# Shaping a nanobody against the chaperone SycN

The target is SycN, a type III secretion chaperone from Lampropedia aestuarii, or possibly one domain of it.

Target sequence: MSLEQALTELGQNIQLEISPAQAAQGLQLRLDSQARLGIAAHETHVRVHISHPVQAYETSPLLLRALKQDTMASGDALIQHGWFEQDAQDWFVQAIQIPLEQINATRLLQAIDLLMSRFELLRAS

The site of interest combines a helical stretch from S60 to T71 with strands carrying R47, H49, Q80 to F84, and V93.

Starting nanobody: QVKLEESGGGLVQAGGSLRLSCAASERTPSVKAVAWFRQAPGAEREFVAVILLSSGRTYYADSVKGRFTISRDNAKVTVYLQMNNLKREDTAVYFCAVYVTDDEEDLPIFQPYWGQGTQVTVSS

Predicted complex (target, then binder):
């Protein structure tokens, strides 16, 4: 299933109309929590990411907890982590990669649910 | 693949100072943040300090605020941890963690690379 088709079906599941241009380029959404959901195609995979707005003092605890989930040896973790600052706002990022041949609306929804639940666990720790 | 060179550890008396260095083998554009962690025997690894290279912003664990300073040489890819007024509870293996982006997306996703650690021992 193409990413465009998968995004169209995902939009139906979350009651969101996704334009053909959005489906062709990927998806960028602002959630009720002010988090940002992004879904974009790369050469061999689709990346699903959620960027959470965080306070500056939260960055170090979140990085520590995320680092404990990553192995000491190498970065083979299922969930990738990141951080950036934009317009004086800190953002904590979690991402997952899905091989292009496995893309469908169910896999995208599963990835979104996983990222949301993992951030809640990471923040509650 | 990023390789790390850590240095500056050793034995020091309480109240003394040490300066740790962390140098990454990769070029600067891919490195987004550098952190120091430490692990005492039998304890979990704990966060010490981080510098965010785009903004220069720094964050410290409460236990080291006012005593430790993380900094970077703007002309080089080396990050330093200046540790002053050292205490016995600062004794640990100190690890550098270097965060690089895995591509040039609008939202950087960091892949952490860890050093092998350098021992800091503070005697009374």
């Amino acid at each position: 299933m193409s990413l465009e088709q998968a995004l169209t079906e995902l939009g139906q599941n979350i009651q969101l109309e996704i334009s053909p241009a959005q489906a062709a380029q990927g998806l960028q959404l602002r959630l009720d929590s002010q988090a940002r959901l992004g879904i974009a195609a790369h050469e061999t995979h689709v990346r699903v990411h959620i960027s959470h707005p965080v306070q500056a003092y939260e960055t170090s605890p979140l990085l520590l907890r995320a680092l404990k989930q990553d192995t000491m040896a190498s970065g083979d973790a299922l969930i990738q982590h990141g951080w950036f600052e934009q317009d004086a706002q800190d953002w904590f990022v979690q991402a997952i990669q899905i091989p292009l041949e496995q893309i469908n609306a169910t896999r995208l929804l599963q990835a979104i649910d996983l990222l949301m639940s993992r951030f809640e666990l990471l923040r509650a720790s | 693949q990023v390789k790390l060179e850590e240095s500056g550890g050793g034995l020091v008396q309480a109240g003394g100072s040490l300066r740790l260095s962390c140098a990454a083998s990769e070029r600067t554009p891919s490195v987004k943040a550098v952190a120091w962690f430490r692990q005492a025997p039998g304890a979990e690894r704990e966060f010490v300090a981080v510098i965010l290279l785009s903004s220069g912003r720094t964050y410290y664990a409460d236990s080291v605020k006012g005593r430790f300073t993380i900094s970077r040489d703007n002309a080089k890819v080396t990050v330093y941890l200046q540790m002053n007024n050292l205490k016995r509870e600062d004794t640990a293996v100190y690890f550098c963690a270097v965060y690089v982006t895995d591509d040039e997306e609008d939202l950087p996703i960091f892949q952490p690379y860890w050093g092998q650690g350098t021992q800091v021992t503070v005697s009374s």

Every structure and binding outcome here comes from computation, not measurement. Residues are numbered sequentially along each chain, and all replacements are in the binder.

## P108F and F110L

Both positions lie in CDR3, and the starting design has no reliable pose to show their contacts. Do these replacements reduce affinity for the target? No, they raise predicted affinity, and the variant becomes the running best.

F108 rests against target F84, while L110 meets target L63 and forms a backbone hydrogen bond with target H81. Either change may help seat the loop along the strand.

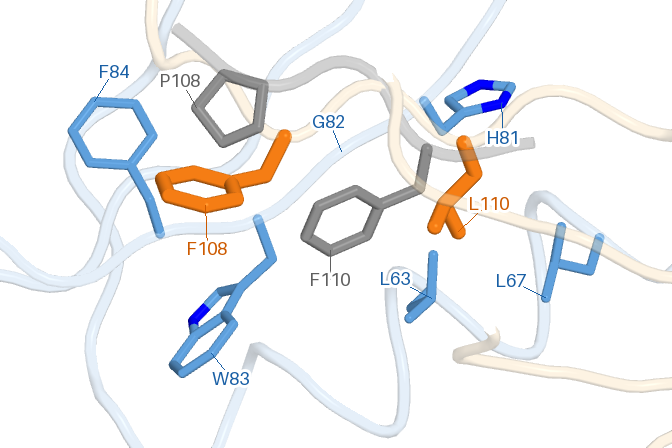
P108F and F110L near target L63, H81 and F84, with old side chains gray, new ones orange and target residues blue. The close-ups each come from a single predicted structure, whose polar contacts are dashed; the description keeps to bonds found in a majority of the models.

## E105R and L107V

In CDR3, E105 touches target A40, hydrogen-bonds to H42 and forms a salt bridge with R47, while L107 lies on target H49 and V93. How would the replacements change engagement? They weaken predicted engagement and are dropped.

No dependable pose emerges. Arginine probably repels target R47, and valine may be too short to fill leucine's place.

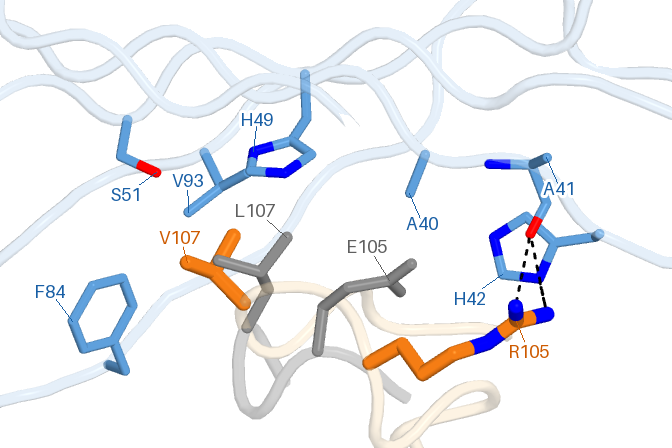
E105R and L107V beside target H42, H49 and V93.

## Y99L and E104Y

In CDR3, Y99 contacts target L67 and hydrogen-bonds to D70, while E104 bonds to target H42 and pairs with R47. Which binds more strongly, this variant or the running best? The prediction favors the running best, which stays.

The variant cannot be placed reliably. Losing polar bonds at either position could be responsible.

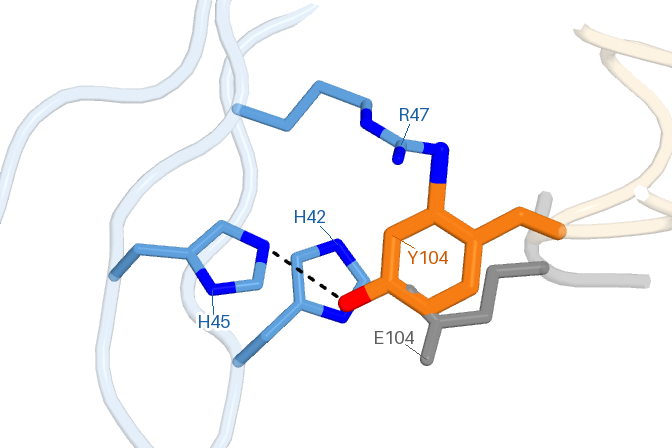
E104Y beside target H42, H45 and R47.

## K32R, S54R, R57K and F108G

K32 in CDR1 and S54 in CDR2 have no lasting contacts. R57 in CDR2 touches target S60, and F108 touches target F84. Do the replacements reduce affinity? No, computed affinity rises, and all four carry forward.

R32 reaches target W83, whereas R54 and K57 hold no stable contact. G108 only grazes the strand, but binder L107 gains target F84 and binder I109 gains target R47. Removing the ring may let the loop settle, although no replacement is tested alone.

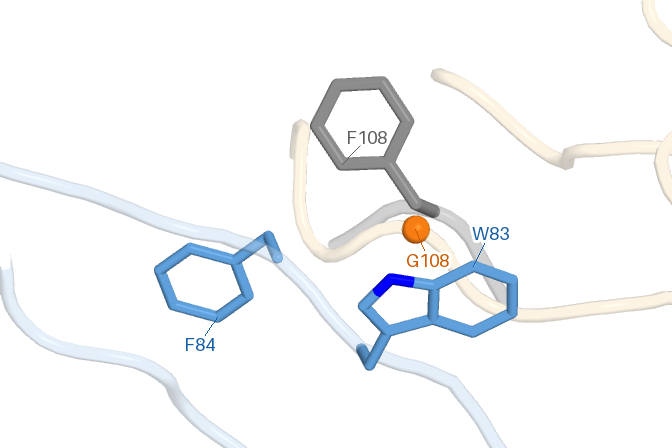
F108G beside target W83 and F84.

## A33I and L52F

A33 in CDR1 has no consistent partner, and L52 in CDR2 touches target L63. How would enlarging them change engagement? It greatly strengthens modelled engagement, giving a new running best.

I33 reaches target L67, and F52 spans target S60 and L63. Binder F37 gains target T71 and binder R32 bonds to the backbone of target W83, while contacts with target M72 and the bond to target D70 disappear. Together, the larger hydrophobic groups probably cover the helix better.

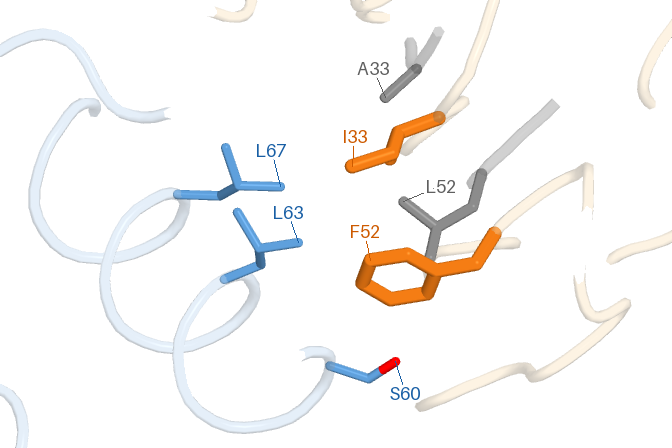
A33I and L52F with target S60, L63 and L67.

## F52M, D106F, L107F and L110S

F52 covers target S60 and L63. In CDR3, D106 skims target F84, L107 lies on target H49 and V93, and the L110 backbone bonds to target H81. Does this variant or the running best bind more strongly? The running best is predicted to be far stronger and is kept.

Without a trustworthy pose, the cause is unclear. Crowding at 107 and lost hydrophobic surface at 110 are both plausible.

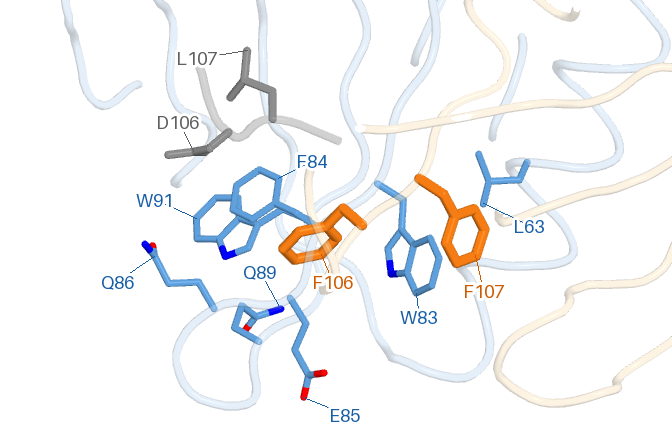
D106F and L107F near target W83, F84 and W91, with the variant laid onto the earlier design's pose.

## E105N and L107K

E105 engages target A40, H42 and R47, and L107 sits against target H49 and V93. Does this pair reduce affinity? Yes, predicted affinity falls, so neither is retained.

N105 has no lasting contact, and binder E104 loses target H42. K107 still reaches target H49 and V93, plus F84, but its charge probably suits this largely nonpolar patch poorly. The missing salt bridge may also matter.

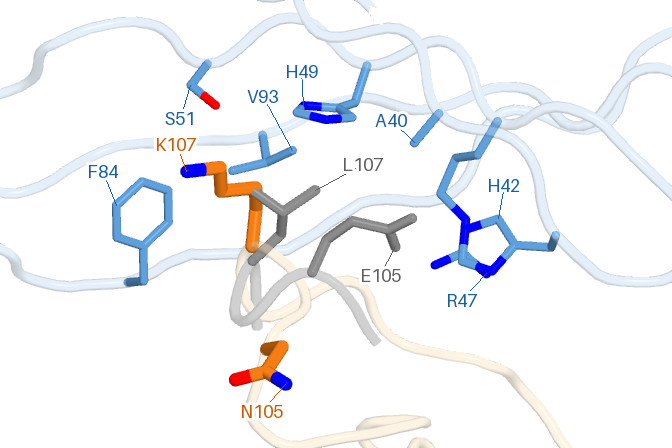
E105N and L107K among target R47, H49, F84 and V93.

## D106R and I109N

D106 only brushes target F84, while I109, also in CDR3, rests on target Q80 and V93. How would engagement change? It weakens sharply in the prediction, and the running best stands.

The variant has no convincing pose. Asparagine may be too polar for target V93, and arginine reverses a charge in the acidic stretch facing target R47.

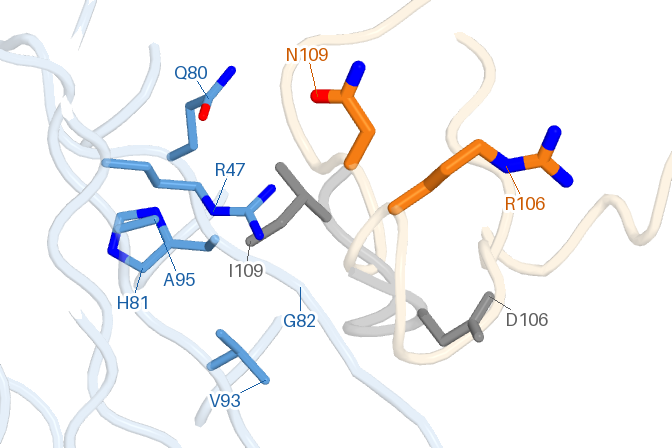
D106R and I109N with target R47, Q80 and V93.

## Y59K and E104N

Y59 in CDR2 lies against target S60 and L64, and E104 hydrogen-bonds to target H42. Which binds more strongly, variant or running best? Neither: their predicted binding is about equal, and the running best stays.

K59 keeps the same partners, presumably through its long hydrocarbon stem. N104 touches target H42 without the hydrogen bond, suggesting that this bond is dispensable.

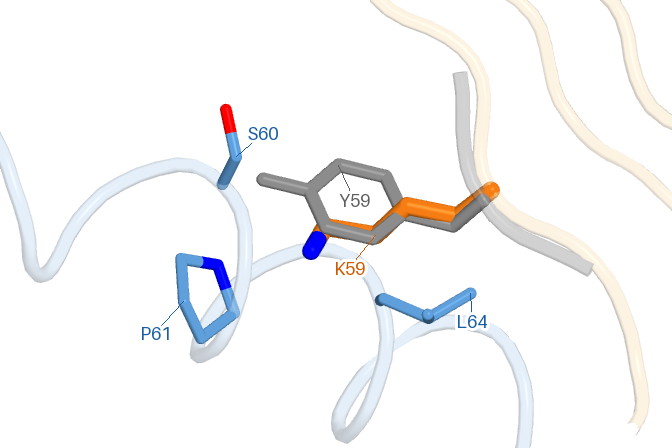
Y59K beside target S60, P61 and L64.

## L107Y and G108F

L107 contacts target H49 and V93, and G108 shares a backbone hydrogen bond with target W83. Do aromatic replacements reduce affinity? Yes, computed affinity drops steeply, and both are discarded.

The pose shifts. F108 keeps the backbone bond and takes over target H49, F84 and V93, leaving Y107 scarcely in contact. Binder D103 replaces binder D102 opposite target R47. The patch may lack room for both rings.

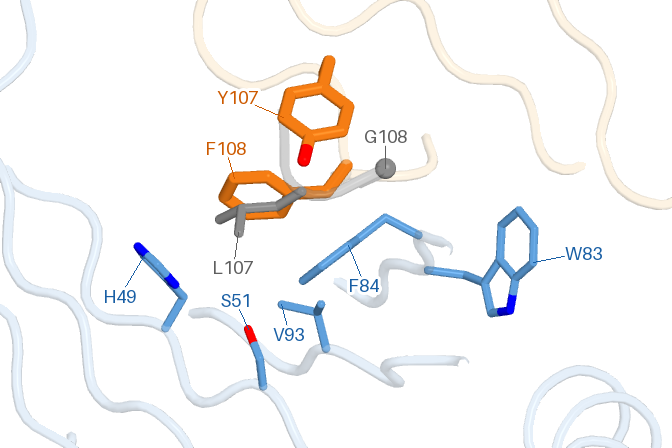
L107Y and G108F among target H49, W83, F84 and V93.

## E105V and L110S

E105 meets target A40, H42 and R47, while L110 bonds through its backbone to target H81. How would these replacements alter engagement? They are predicted to weaken it greatly and are not kept.

V105 merely grazes target R47. S110 retains its backbone bond, but binder G108 loses its bond to target W83. Removing both a charge and a hydrophobic side chain probably loosens the loop.

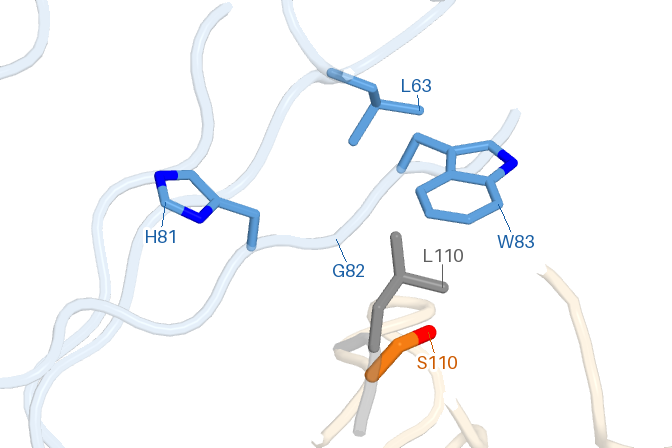
L110S beside target L63, H81, G82 and W83.

## K57Y, D102T, E105D and L110I

K57 skims target S60. In CDR3, D102 and E105 pair with target R47, and L110 bonds to target H81. How does the variant rank against the running best? The running best has stronger predicted binding and remains.

Y57 touches target S60, but binder F52 and Y59 lose it. T102 gives up its salt bridge, while D105 keeps its own and I110 preserves the backbone bond. The cost could lie at either the helix or the strands.

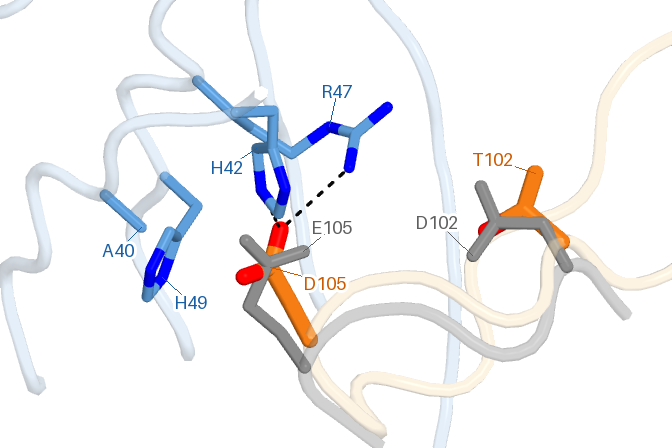
D102T and E105D near target A40, H42 and R47.

## D102T and L107G

D102 forms a salt bridge with target R47, and L107 covers target H49 and V93. Does replacing them reduce affinity? Yes, by a large predicted margin, so the running best is unchanged.

T102 finds no stable partner, and G107 makes only glancing contact with target W83, F84 and V93. Glycine likely leaves the hydrophobic patch unfilled, though the lost charge may contribute.

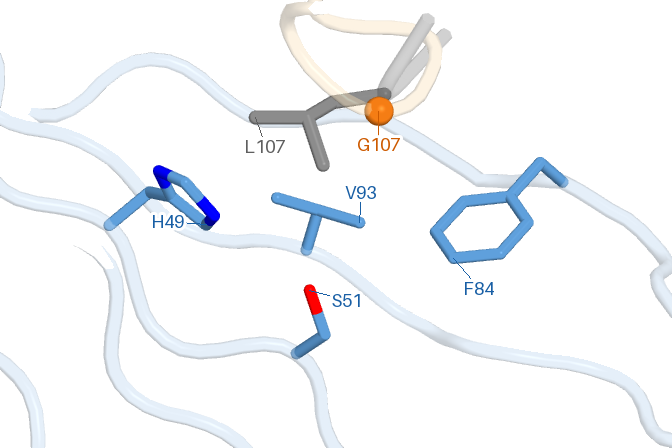
L107G with target H49, F84 and V93.

## E104D and L110S

E104 hydrogen-bonds to target H42, and the L110 backbone to target H81. What happens to engagement with shorter side chains? Modelled engagement becomes much weaker, and the variant is set aside.

D104 loses steady contact, while S110 keeps the backbone bond. Target L67 trades binder I33 for binder A35 and F37. Each variant containing L110S fares far worse, which suggests that this side chain matters, although it never changes alone.

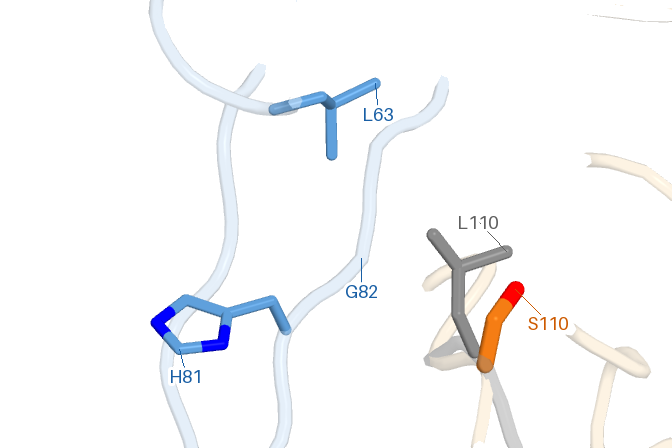
L110S near target L63, H81 and G82.

## E105D and D106P

E105 contacts target A40, H42 and R47, whereas D106 hardly meets target F84. Which binds more strongly, variant or running best? The variant appears stronger in the prediction and becomes the running best.

D105 keeps only the salt bridge with target R47, and P106 still just brushes target F84. Binder L107 gains target R47 and binder L110 gains target G82, although binder R32, D102 and E104 lose polar bonds. Proline may stiffen the loop in a suitable shape, but the contacts alone do not explain the gain.

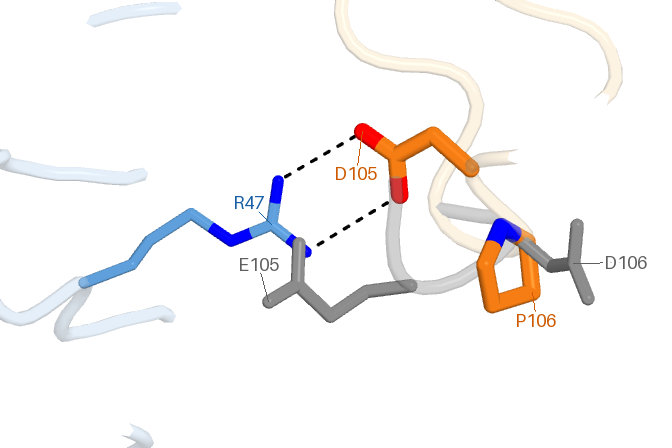
E105D and D106P near target R47, with the old binder laid onto the new pose.

## G108V and I109F

G108 bonds to the backbone of target W83, and I109 rests on target Q80 and V93. Does added bulk reduce affinity? Yes, expected affinity falls greatly, and neither replacement survives.

V108 keeps the bond and presses on target W83 and F84. F109 meets target R47, V93 and A95, while binder L107 loses target R47. Despite the new contacts, the larger groups may crowd a closely fitted loop.

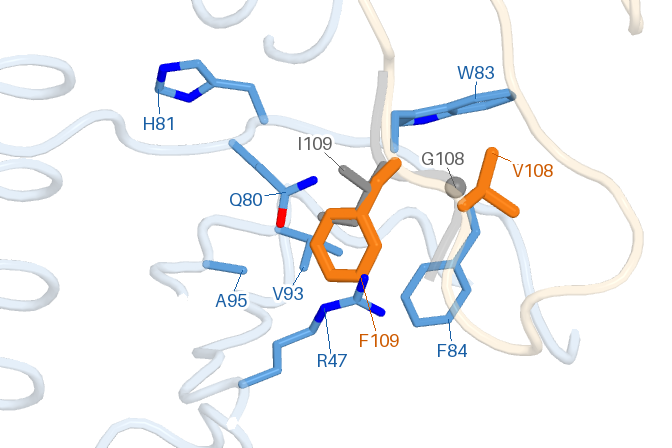
G108V and I109F among target R47, W83, F84 and V93.

## D105T and L110F

D105 pairs with target R47, and L110 lies across target H81, G82 and W83. How would the replacements change engagement? They weaken computed engagement, so the running best holds.

T105 hardly reaches target R47, and binder L107 loses target R47 and V93. F110 keeps leucine's contacts and adds target L63 and L67. The missing salt bridge is a likely cause.

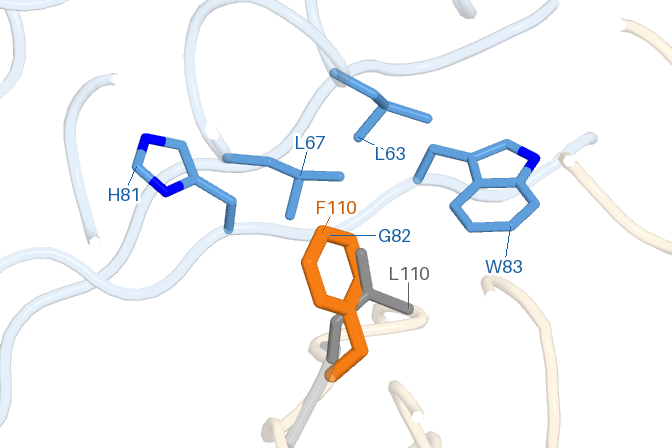
L110F with target L63, L67, H81 and W83.

## R32K and L110F

R32 leans on target W83, and L110 covers target H81 to W83. Does the variant or the running best bind more strongly? They look equivalent in the prediction, and the running best is retained.

K32 has no lasting contact, and binder I33 loses target W83. F110 keeps the strand contacts and adds target L63. Unless the effects cancel, phenylalanine is tolerated here, pointing toward D105T as the liability in the previous variant.

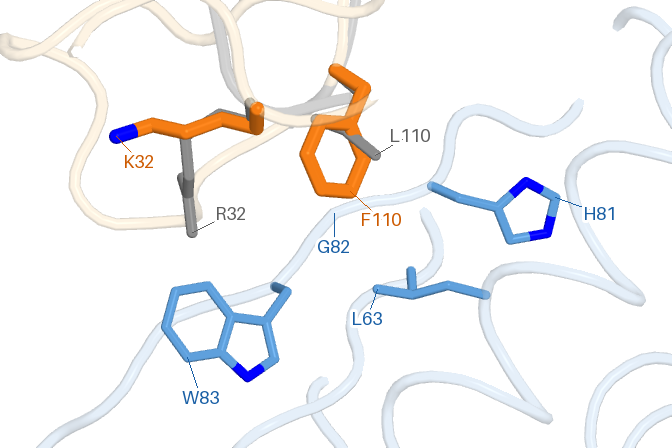
R32K and L110F near target L63, H81 and W83.

## The best design and what SycN favors

The overall best carries K32R, A33I, L52F, S54R, R57K, E105D, D106P, P108G and F110L. Its interface is confidently modelled, and its predicted binding is far stronger than that of the start.

Final sequence: QVKLEESGGGLVQAGGSLRLSCAASERTPSVRIVAWFRQAPGAEREFVAVIFLRSGKTYYADSVKGRFTISRDNAKVTVYLQMNNLKREDTAVYFCAVYVTDDEDPLGILQPYWGQGTQVTVSS

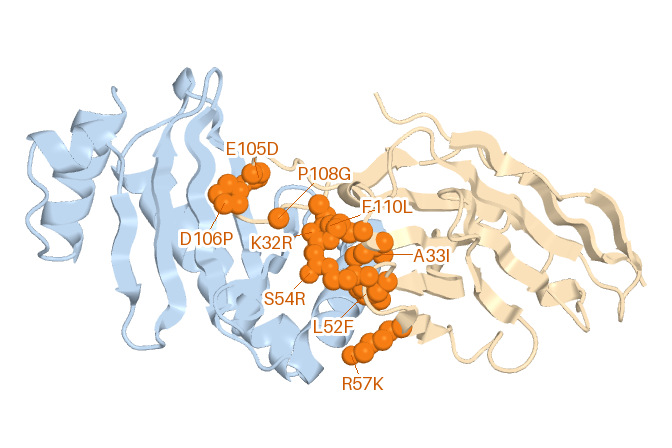
The final complex, with the target pale blue, the binder pale orange and side chains that differ from the start as orange spheres.

The predictions favor a CDR3 that runs along the target strand, with backbone hydrogen bonds from binder 108 and 110 to target W83 and H81. The preferred residues are leucine at 107 against target H49 and V93, glycine at 108, isoleucine at 109 against target Q80 and V93, and leucine or perhaps phenylalanine at 110. An acid at binder 105 pairs with target R47, and it fares best as aspartate followed by proline.

On the target helix, the predictions favor broad hydrophobic cover. Binder I33 and Y99 meet target L67, binder F52 meets target S60 and L63, and binder Y59 meets target S60 and L64, a role lysine may also fill. The framework contributes too, with binder F47 on target L64 and K68, and binder F37 and W114 on target T71.

Because replacements come in groups, individual preferences remain inferences. Taken together, the predictions argue against removing the acid at binder 105, making 107 smaller, charged or aromatic, adding bulk at 108 and 109, or putting small polar residues at 109 or 110.